Designing a minibinder against an Rrf2 family regulator

The target is an Rrf2 family transcriptional regulator from Spirochaetota, possibly one domain of the full protein.

Target sequence: MRITTKGRYALKAILFLAKYHDGSPISIKEISSAEHISPEFLEQLFFKLKKAQIISSVRGPGGGFSLSKDLNTISVKDVFDAVGEGLDLTPCTSCDDDTPACVNQEECLSYDVWKAAADQIQGFFGTLSLKNILDGNVRNFFDPEKELN

Starting binder, a helical protein of 80 residues: GSSSDEAIREVFEEFLEALADEGFDEIVEELEEQDSLEAQMRWLSRQLRPILRNMDDIDFDVFFVLVAFYEFIKAVLKNS

Predicted complex (target, then binder):
């Protein structure tokens, strides 16, 4: 399981937009230069984020992008879902729909564990907002007094 | 169950490989001093937590591996 290039760059780009948004739109060129993401790839990511209504665009010369929602309402999971395949949570590949039973039963049992782990991980990123990241509040999610001994 | 423990061990080992690949070899080596899978998981959660709490500049590749492993351990120990 891993974060994809698509997921990583989407997060970097939207966090730049969130950090430096001062009421004026920010251009692809500015974000591309600052985050070292190709303009073509960034345009693909932002098209998807716009389609998901996470960002909006301003047309014309000197146009750009701005956030459509409060930072507290945008989760990391929302960004990953918008760009599609932001997280690679691929289960065991030895089980498929055309096989009556998995070729390796132990890998099928591992699939149930992988599925539970994937759900737990997605659940966490669903609780982690862009505001949490920008405000430095990520540490609050790992409070020793509220976690396992 | 022994089959459930084997499945958990298998997933745990894959996360250990991912953790080592991100440069945490020393933590993975020290884990061998724990006597059981549960002891390994509890010890490892105590190592991962301060790293996650002190991550000021988030490297999302590292952050994902740490979070994914920590959340996996939480899920297993909650249901044990």
């Amino acid at each position: 399981m891993r974060i994809t290039t698509k997921g990583r760059y989407a997060l970097k780009a939207i966090l730049f937009l969130a950090k430096y948004h001062d009421g004026s739109p920010i251009s692809i060129k500015e974000i591309s230069s600052a985050e070292h993401i190709s303009p073509e790839f960034l345009e693909q990511l932002f098209f998807k984020l716009k389609k998901a209504q996470i960002i909006s665009s301003v047309r014309g010369p000197g146009g750009g992008f701005s956030l459509s929602k409060d930072l507290n309402t945008i989760s990391v999971k929302d960004v990953f879902d918008a760009v599609g395949e932001g997280l690679d949570l691929t289960p065991c590949t030895s089980c498929d729909d055309d096989t009556p039973a998995c070729v390796n039963q132990e890998e099928c049992l591992s699939y149930d564990v992988w599925k539970a782990a994937a759900d737990q991980i997605q659940g966490f990123f669903g609780t982690l907002s862009l505001k949490n990241i920008l405000d430095g509040n990520v540490r609050n999610f790992f409070d020793p007094e509220k976690e396992l001994n | 169950g022994s089959s459930s423990d084997e499945a958990i061990r298998e997933v745990f080992e894959e996360f250990l490989e991912a953790l080592a690949d991100e440069g945490f070899d020393e933590i993975v080596e020290e884990l061998e001093e724990q006597d059981s899978l549960e002891a390994q998981m509890r010890w490892l959660s105590r190592q991962l937590r301060p790293i996650l709490r002190n991550m000021d500049d988030i490297d999302f590749d590292v952050f994902f591996v740490l979070v994914a492993f920590y959340e996996f351990i939480k899920a297993v120990l909650k249901n044990s």

The site spans the target's N-terminus, the helix bearing Arg8 and Leu11, the helical stretch around Trp114 and Phe125, and the C-terminal region around Phe142. Every structure and binding effect described here is computed, and none is measured. Each step makes substitutions in the incumbent, the best binder so far.

1. What does p.Arg53Ile/p.Phe64Leu do to the starting binder? Predicted affinity stays about level, so nothing is kept. In helix 3, Ile53 still touches target Arg139 but loses arginine's hydrogen bond to its backbone. In helix 4, the smaller Leu64 leaves the target's N-terminus for Leu11 while staying against Phe125. The pose shifts, and losses and gains may cancel.

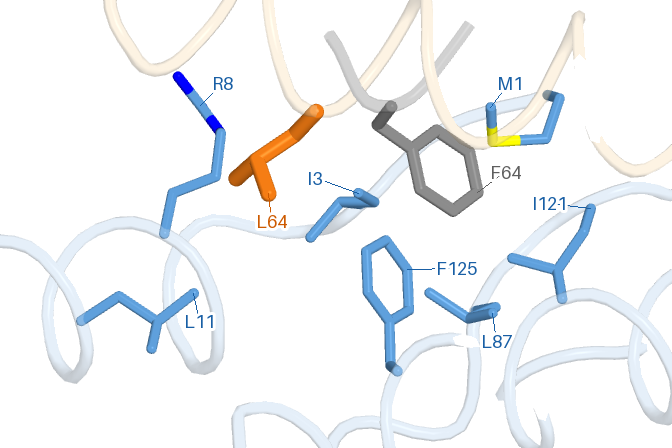
p.Phe64Leu near target Met1, Leu11 and Phe125, with the old side chain gray, the new one orange and target residues blue. The close-ups each come from a single predicted structure, whose polar contacts are dashed; the text follows the consensus of the predictions, so the two can differ.

2. How does p.Ala7Ser/p.Phe15Tyr/p.Phe60Asp fare? Predicted affinity falls sharply. In a shifted pose, helix 1's Ser7 loses alanine's contact with target Leu109, and Tyr15 hydrogen-bonds to the target's Met1 backbone. In helix 4, Phe60 lay against target Leu11, Leu15 and Ile133, whereas Asp60 hardly makes contact. A charge facing this greasy patch is a plausible cause.

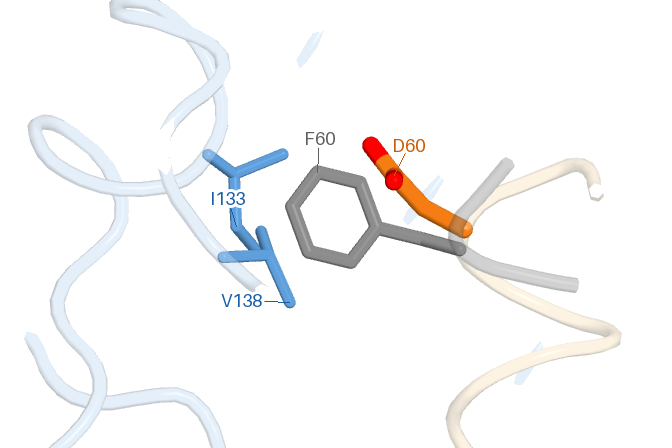
p.Phe60Asp near target Ile133 and Val138, with the old binder laid onto the new pose.

3. What follows from p.Ala18Glu/p.Ala39Glu/p.Arg49Gln? The calculation shows no clear preference, and the incumbent stays. Glu18 in helix 1 reaches the target's Met1 backbone, while position 39 remains out of contact. Gln49 in helix 3 trades packing on target Phe142 and Pro144 for a hydrogen bond to the Phe141 backbone, perhaps an even exchange as the pose moves.

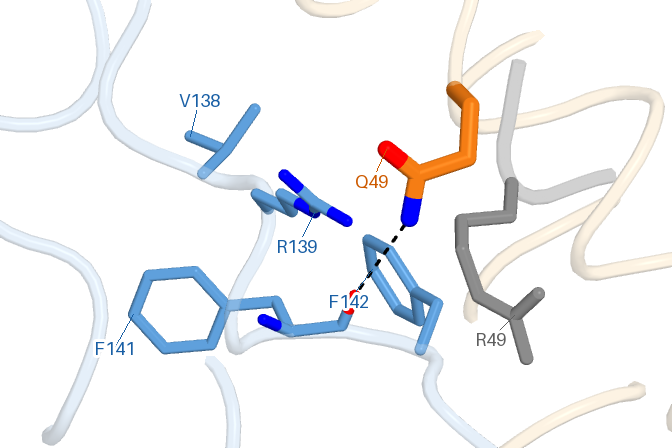
p.Arg49Gln near target Phe141 and Phe142, with the old binder laid onto the new pose.

4. Where does p.Glu14Lys/p.Arg42Gln/p.Leu52Phe lead? It comes out far behind in the prediction, with no reliable placement of the binder. Previously, Glu14 rested on target Trp114, Arg42 grazed the target's tail, and Leu52 met its Phe142. Charge reversal near target Arg2 or crowding at 52 could be responsible, but both are guesses.

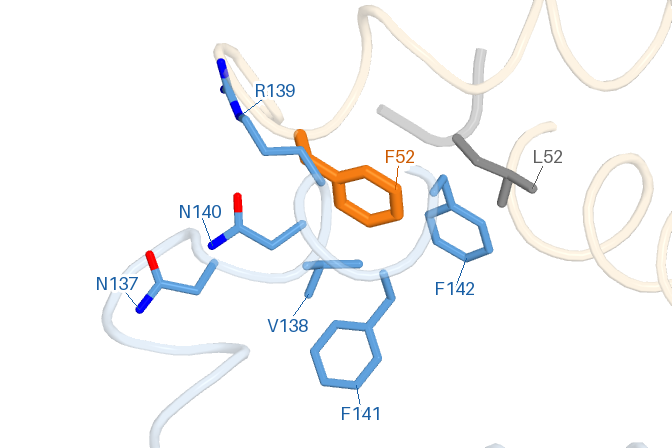
p.Leu52Phe near target Phe141 and Phe142, with the variant laid onto the earlier pose.

5. What happens in helix 4 with p.Tyr70Ile/p.Lys74Asn? The modelled interaction gets weaker. Ile70 retains tyrosine's contact with target Phe142, but Asn74 only brushes target Leu148, where lysine's long chain packed. Binder Arg53 also loses its backbone hydrogen bond. Smaller side chains may cover the target's tail less well.

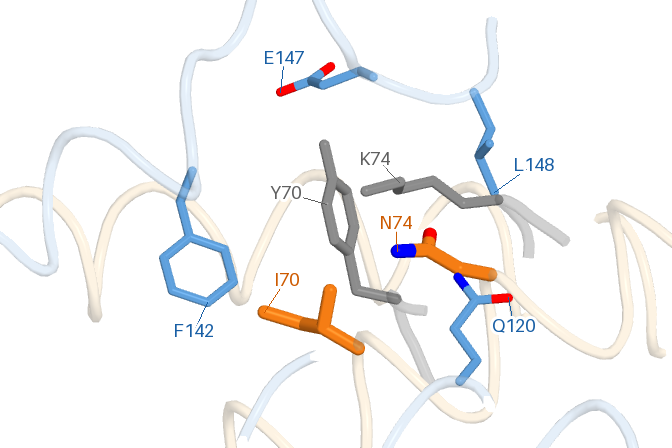
p.Tyr70Ile/p.Lys74Asn near target Phe142 and Leu148.

6. How does p.Val11Ala/p.Leu52Ile/p.Arg53His compare? Predicted affinity is lower. Ile52 still meets target Phe142, and His53 keeps arginine's partners while adding a hydrogen bond to that residue's backbone. In helix 1, Ala11 holds target Trp114 but loses Val113. That missing hydrophobic contact may outweigh the polar gains.

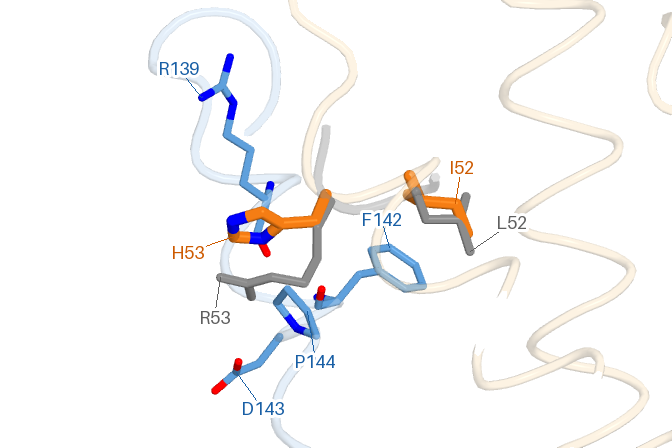
p.Leu52Ile/p.Arg53His near target Arg139, Phe142 and Pro144.

7. What comes of p.Phe64Leu/p.Val65Gln? Predicted affinity rises, making this the incumbent. The pose shifts and Leu64 again moves to target Leu11. Where Val65 had no lasting contact, Gln65 hydrogen-bonds to the backbone of target Met1 and Ile3. Leu64 brought no net gain alongside Ile53 in step 1, so glutamine may matter, perhaps by engaging the segment that phenylalanine vacates.

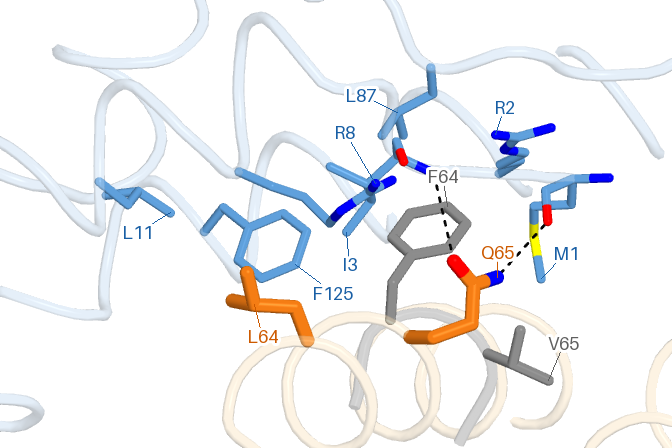
p.Phe64Leu/p.Val65Gln near target Met1, Ile3 and Leu11.

8. What is the effect of p.Ser3His/p.Leu77Met? Predicted affinity hardly moves, and neither substitution is retained. In the binder's opening loop, His3 skims target Glu106 as serine did. Met77 in helix 4 takes over leucine's contact with target Leu148, a like-for-like hydrophobic swap.

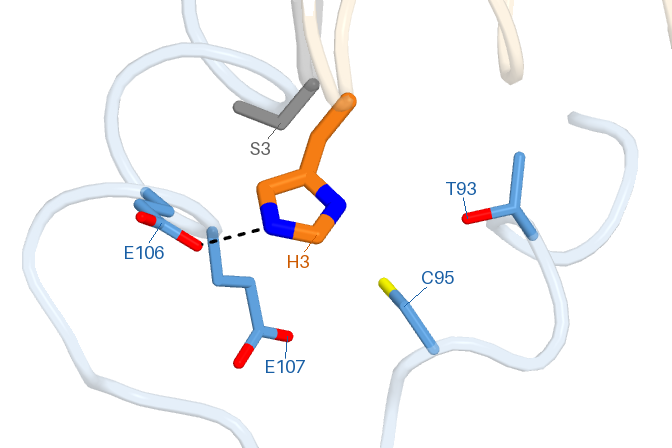
p.Ser3His near target Glu106.

9. How does the calculation treat p.Arg49Thr/p.Arg53Lys/p.Glu71Ile? It disfavors the variant. As the pose shifts, Thr49 meets target Pro144 instead of Phe142, and Lys53 gains a salt bridge to target Glu145. Ile71 in helix 4 still packs but cannot make glutamate's hydrogen bond to target Gln120. The new salt bridge apparently does not repay these losses.

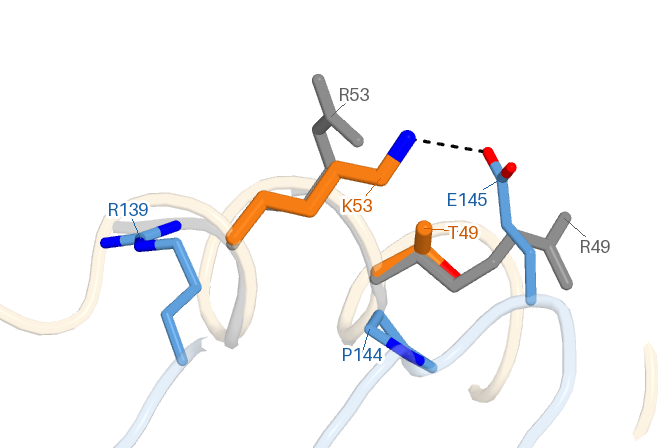
p.Arg49Thr/p.Arg53Lys near target Pro144 and Glu145, with the old binder laid onto the new pose.

10. What does p.Arg46His/p.Glu71Arg bring? Predicted affinity falls. His46 in helix 3 gives up only a faint contact with target Glu147. Arg71 lies on target Ile121 and Phe124 as glutamate did, but lacks the bond to Gln120. Both replacements at 71 lose this bond, suggesting it matters, though neither is tested alone.

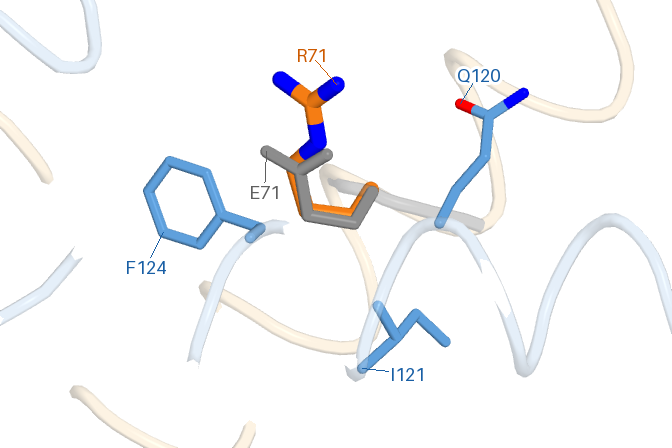
p.Glu71Arg near target Gln120, Ile121 and Phe124.

11. What is predicted for p.Ala7Gln/p.Asp61Arg/p.Leu77Glu? The modelled interaction is much weaker, and no dependable pose emerges. Ala7 had made only light contact. Asp61 in helix 4 formed salt bridges with target Arg8 and Lys12, which arginine would probably repel. Glu77 also puts a charge where leucine met target Leu148.

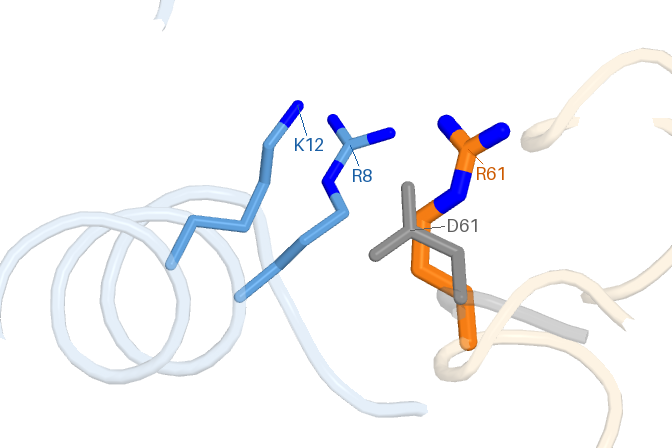
p.Asp61Arg near target Arg8 and Lys12.

12. How does p.Ser3Tyr/p.Ala18Glu turn out? It comes out ahead in the prediction and becomes the incumbent. Serine scarcely reached the target, but in a shifted pose Tyr3 lies on target Asp112 and Val113. Glu18 meets target Arg2, where alanine had no steady partner. The ring may extend the interface and the acid may suit its basic neighbor, but their shares are unknown.

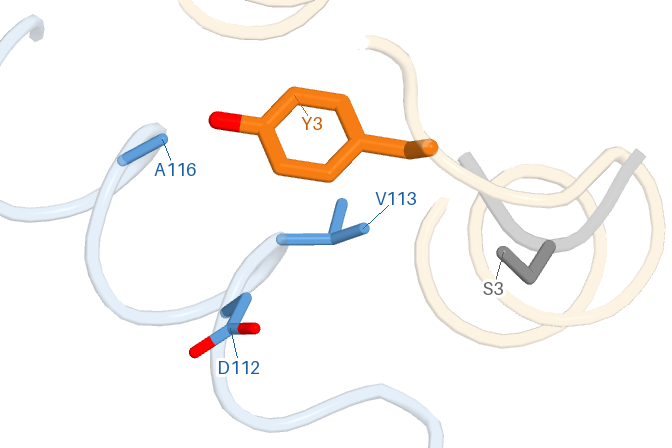
p.Ser3Tyr near target Asp112, Val113 and Ala116, with the old binder laid onto the new pose.

13. What results from p.Glu18Phe/p.Ala68Val? Predicted affinity drops steeply. Phe18 keeps the contact with target Arg2 and adds Met1, while Val68 in helix 4 touches target Met1 and Ile121 just as alanine did. The contacts do not explain so large a fall, though a branched side chain may crowd position 68.

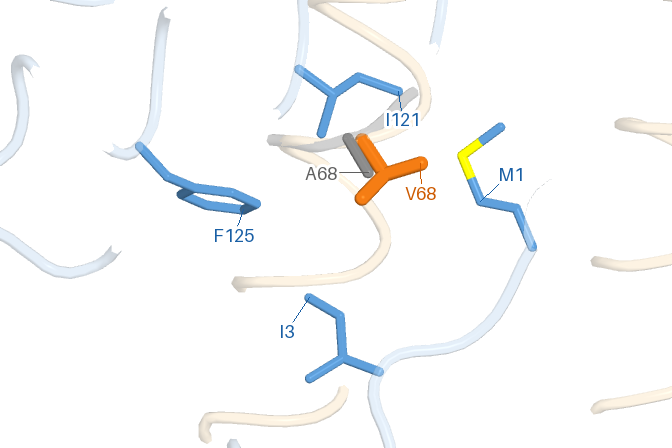
p.Ala68Val near target Met1 and Ile121.

14. What difference does p.Glu14Asp/p.Ala75Leu make? The modelled interaction is essentially unchanged, so the incumbent stands. Asp14 stays on target Trp114 and gains a hydrogen bond to the Met1 backbone. Leu75 in helix 4 spreads from target Gln120 onto Ala116 and Ala117. Contacts lost elsewhere, including binder Phe15's with target Trp114, may offset this.

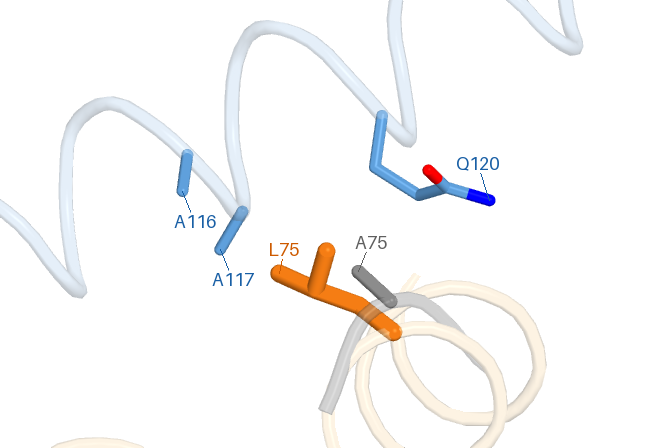
p.Ala75Leu near target Ala116, Ala117 and Gln120.

15. How does helix 4 respond to p.Asp57Glu/p.Val67Glu? The variant is strongly disfavored by the calculation, which cannot place it with confidence. Position 57 remains acidic, and was already close to target Glu35. Val67 sat among target Phe124, Phe125 and Phe142, so the likelier problem is burying a charge between aromatic rings.

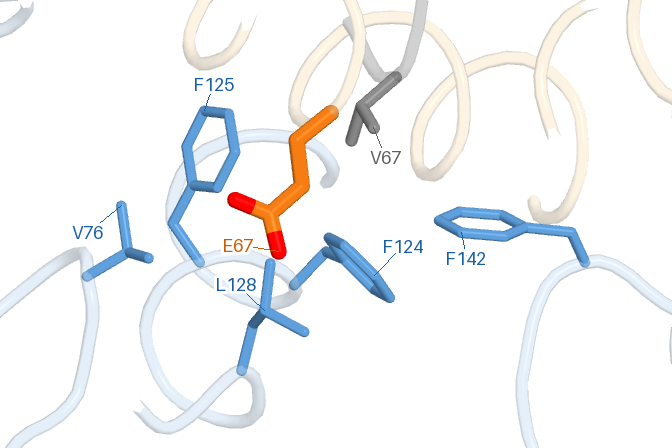
p.Val67Glu near target Phe124, Phe125 and Phe142, with the variant laid onto the earlier pose.

16. What about p.Phe72Leu/p.Lys78Leu, also in helix 4? Predicted affinity is far lower. Leu72 still touches target Ala117, and Leu78 packs on target Leu148 where lysine only grazed Glu147. These contacts leave the result unexplained; Phe72's bulk might support the binder's own fold.

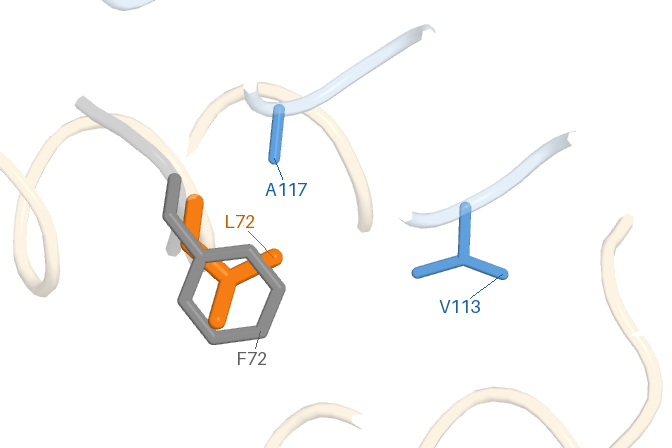
p.Phe72Leu near target Val113 and Ala117.

17. What does p.Glu14Asp/p.Ala20Glu/p.Phe60Leu yield? The modelled interaction gets stronger, and all three substitutions enter the incumbent. Asp14 repeats its backbone bond from step 14, and position 20 in helix 1 stays clear of the target. Leu60 keeps phenylalanine's partners, target Leu11, Lys12 and Leu15. Unlike aspartate, leucine preserves hydrophobic character and may fit more easily than the ring, although its effect is not isolated.

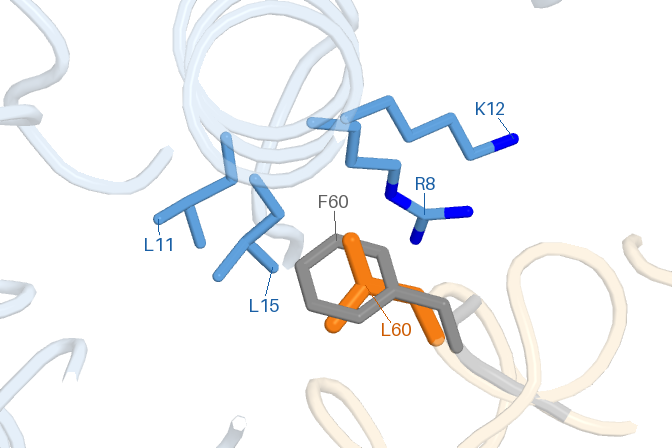
p.Phe60Leu near target Leu11, Lys12 and Leu15.

18. Where does p.Glu18Asp/p.Met41Lys/p.Ala75Gly leave the design? It comes out behind in the prediction. Asp18 keeps target Arg2 and adds a bond to the Met1 backbone. Lys41 in helix 3 exchanges methionine's packing on target Pro144 and Leu148 for a salt bridge to Glu147, while Gly75 nearly loses target Gln120. Reduced packing and glycine's poor helix propensity may both contribute.

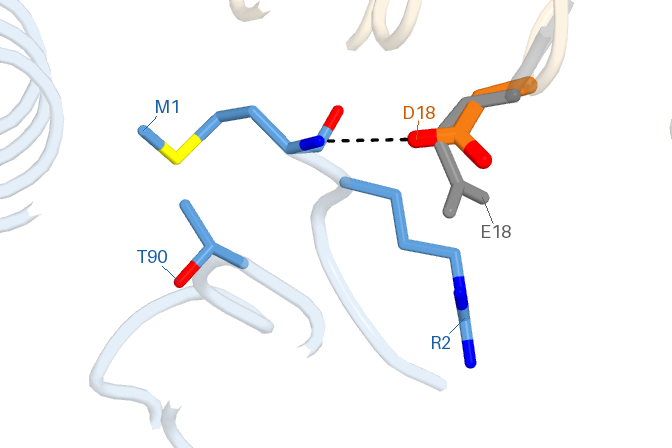
p.Glu18Asp near target Met1 and Arg2.

19. What happens with p.Tyr3Trp/p.Gln65Val? Predicted affinity falls a long way. Trp3 covers the same target residues as tyrosine: Asp112, Val113 and Ala116. Val65, however, loses glutamine's hydrogen bonds to target Arg8 and the Met1 and Ile3 backbone. Together with step 7, this points to Gln65, although tryptophan could share the blame.

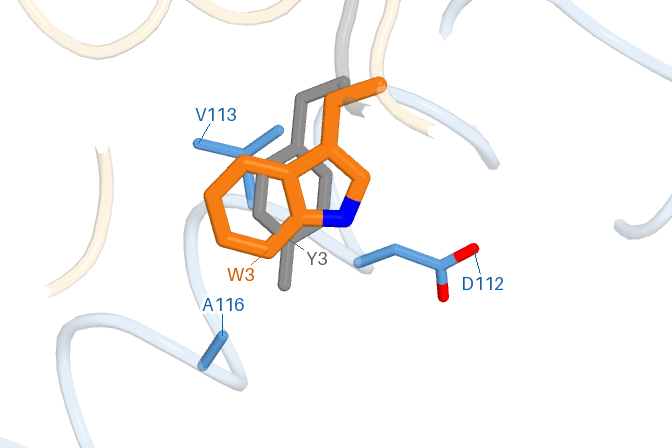
p.Tyr3Trp near target Asp112, Val113 and Ala116.

The overall best is the design from step 17, carrying p.Ser3Tyr/p.Glu14Asp/p.Ala18Glu/p.Ala20Glu/p.Phe60Leu/p.Phe64Leu/p.Val65Gln. Its predicted affinity is far higher than the starting binder's, and its interface is modelled with confidence.

Final sequence: GSYSDEAIREVFEDFLEELEDEGFDEIVEELEEQDSLEAQMRWLSRQLRPILRNMDDIDLDVFLQLVAFYEFIKAVLKNS

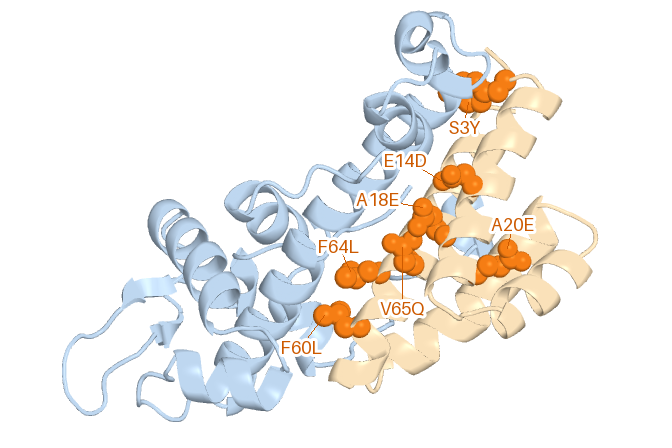
The whole final complex, with the target pale blue, the binder pale orange and side chains that differ from the start as orange spheres.

The predictions favor a binder whose helix 4 is hydrophobic at the center: leucines at 60 and 64 against target Leu11, valine at 67 among the target's phenylalanines, alanine at 68 and phenylalanine at 72. Around these, they favor matched polar groups: Asp61 for target Arg8 and Lys12, Gln65 for the target's N-terminal backbone, and Glu71 for target Gln120. Binder Tyr3 and Val11 cover target Val113, acids at 14 and 18 face the target's N-terminus, and binder Met41, Leu52, Tyr70 and Lys74 hold the C-terminal region.

Since the substitutions come in groups, these preferences are inferences. The calculations argue against acids at 60 or 67, positive charge at 14 or 61, losing the hydrogen bonds at 65 or 71, and giving up hydrophobic packing for a peripheral salt bridge.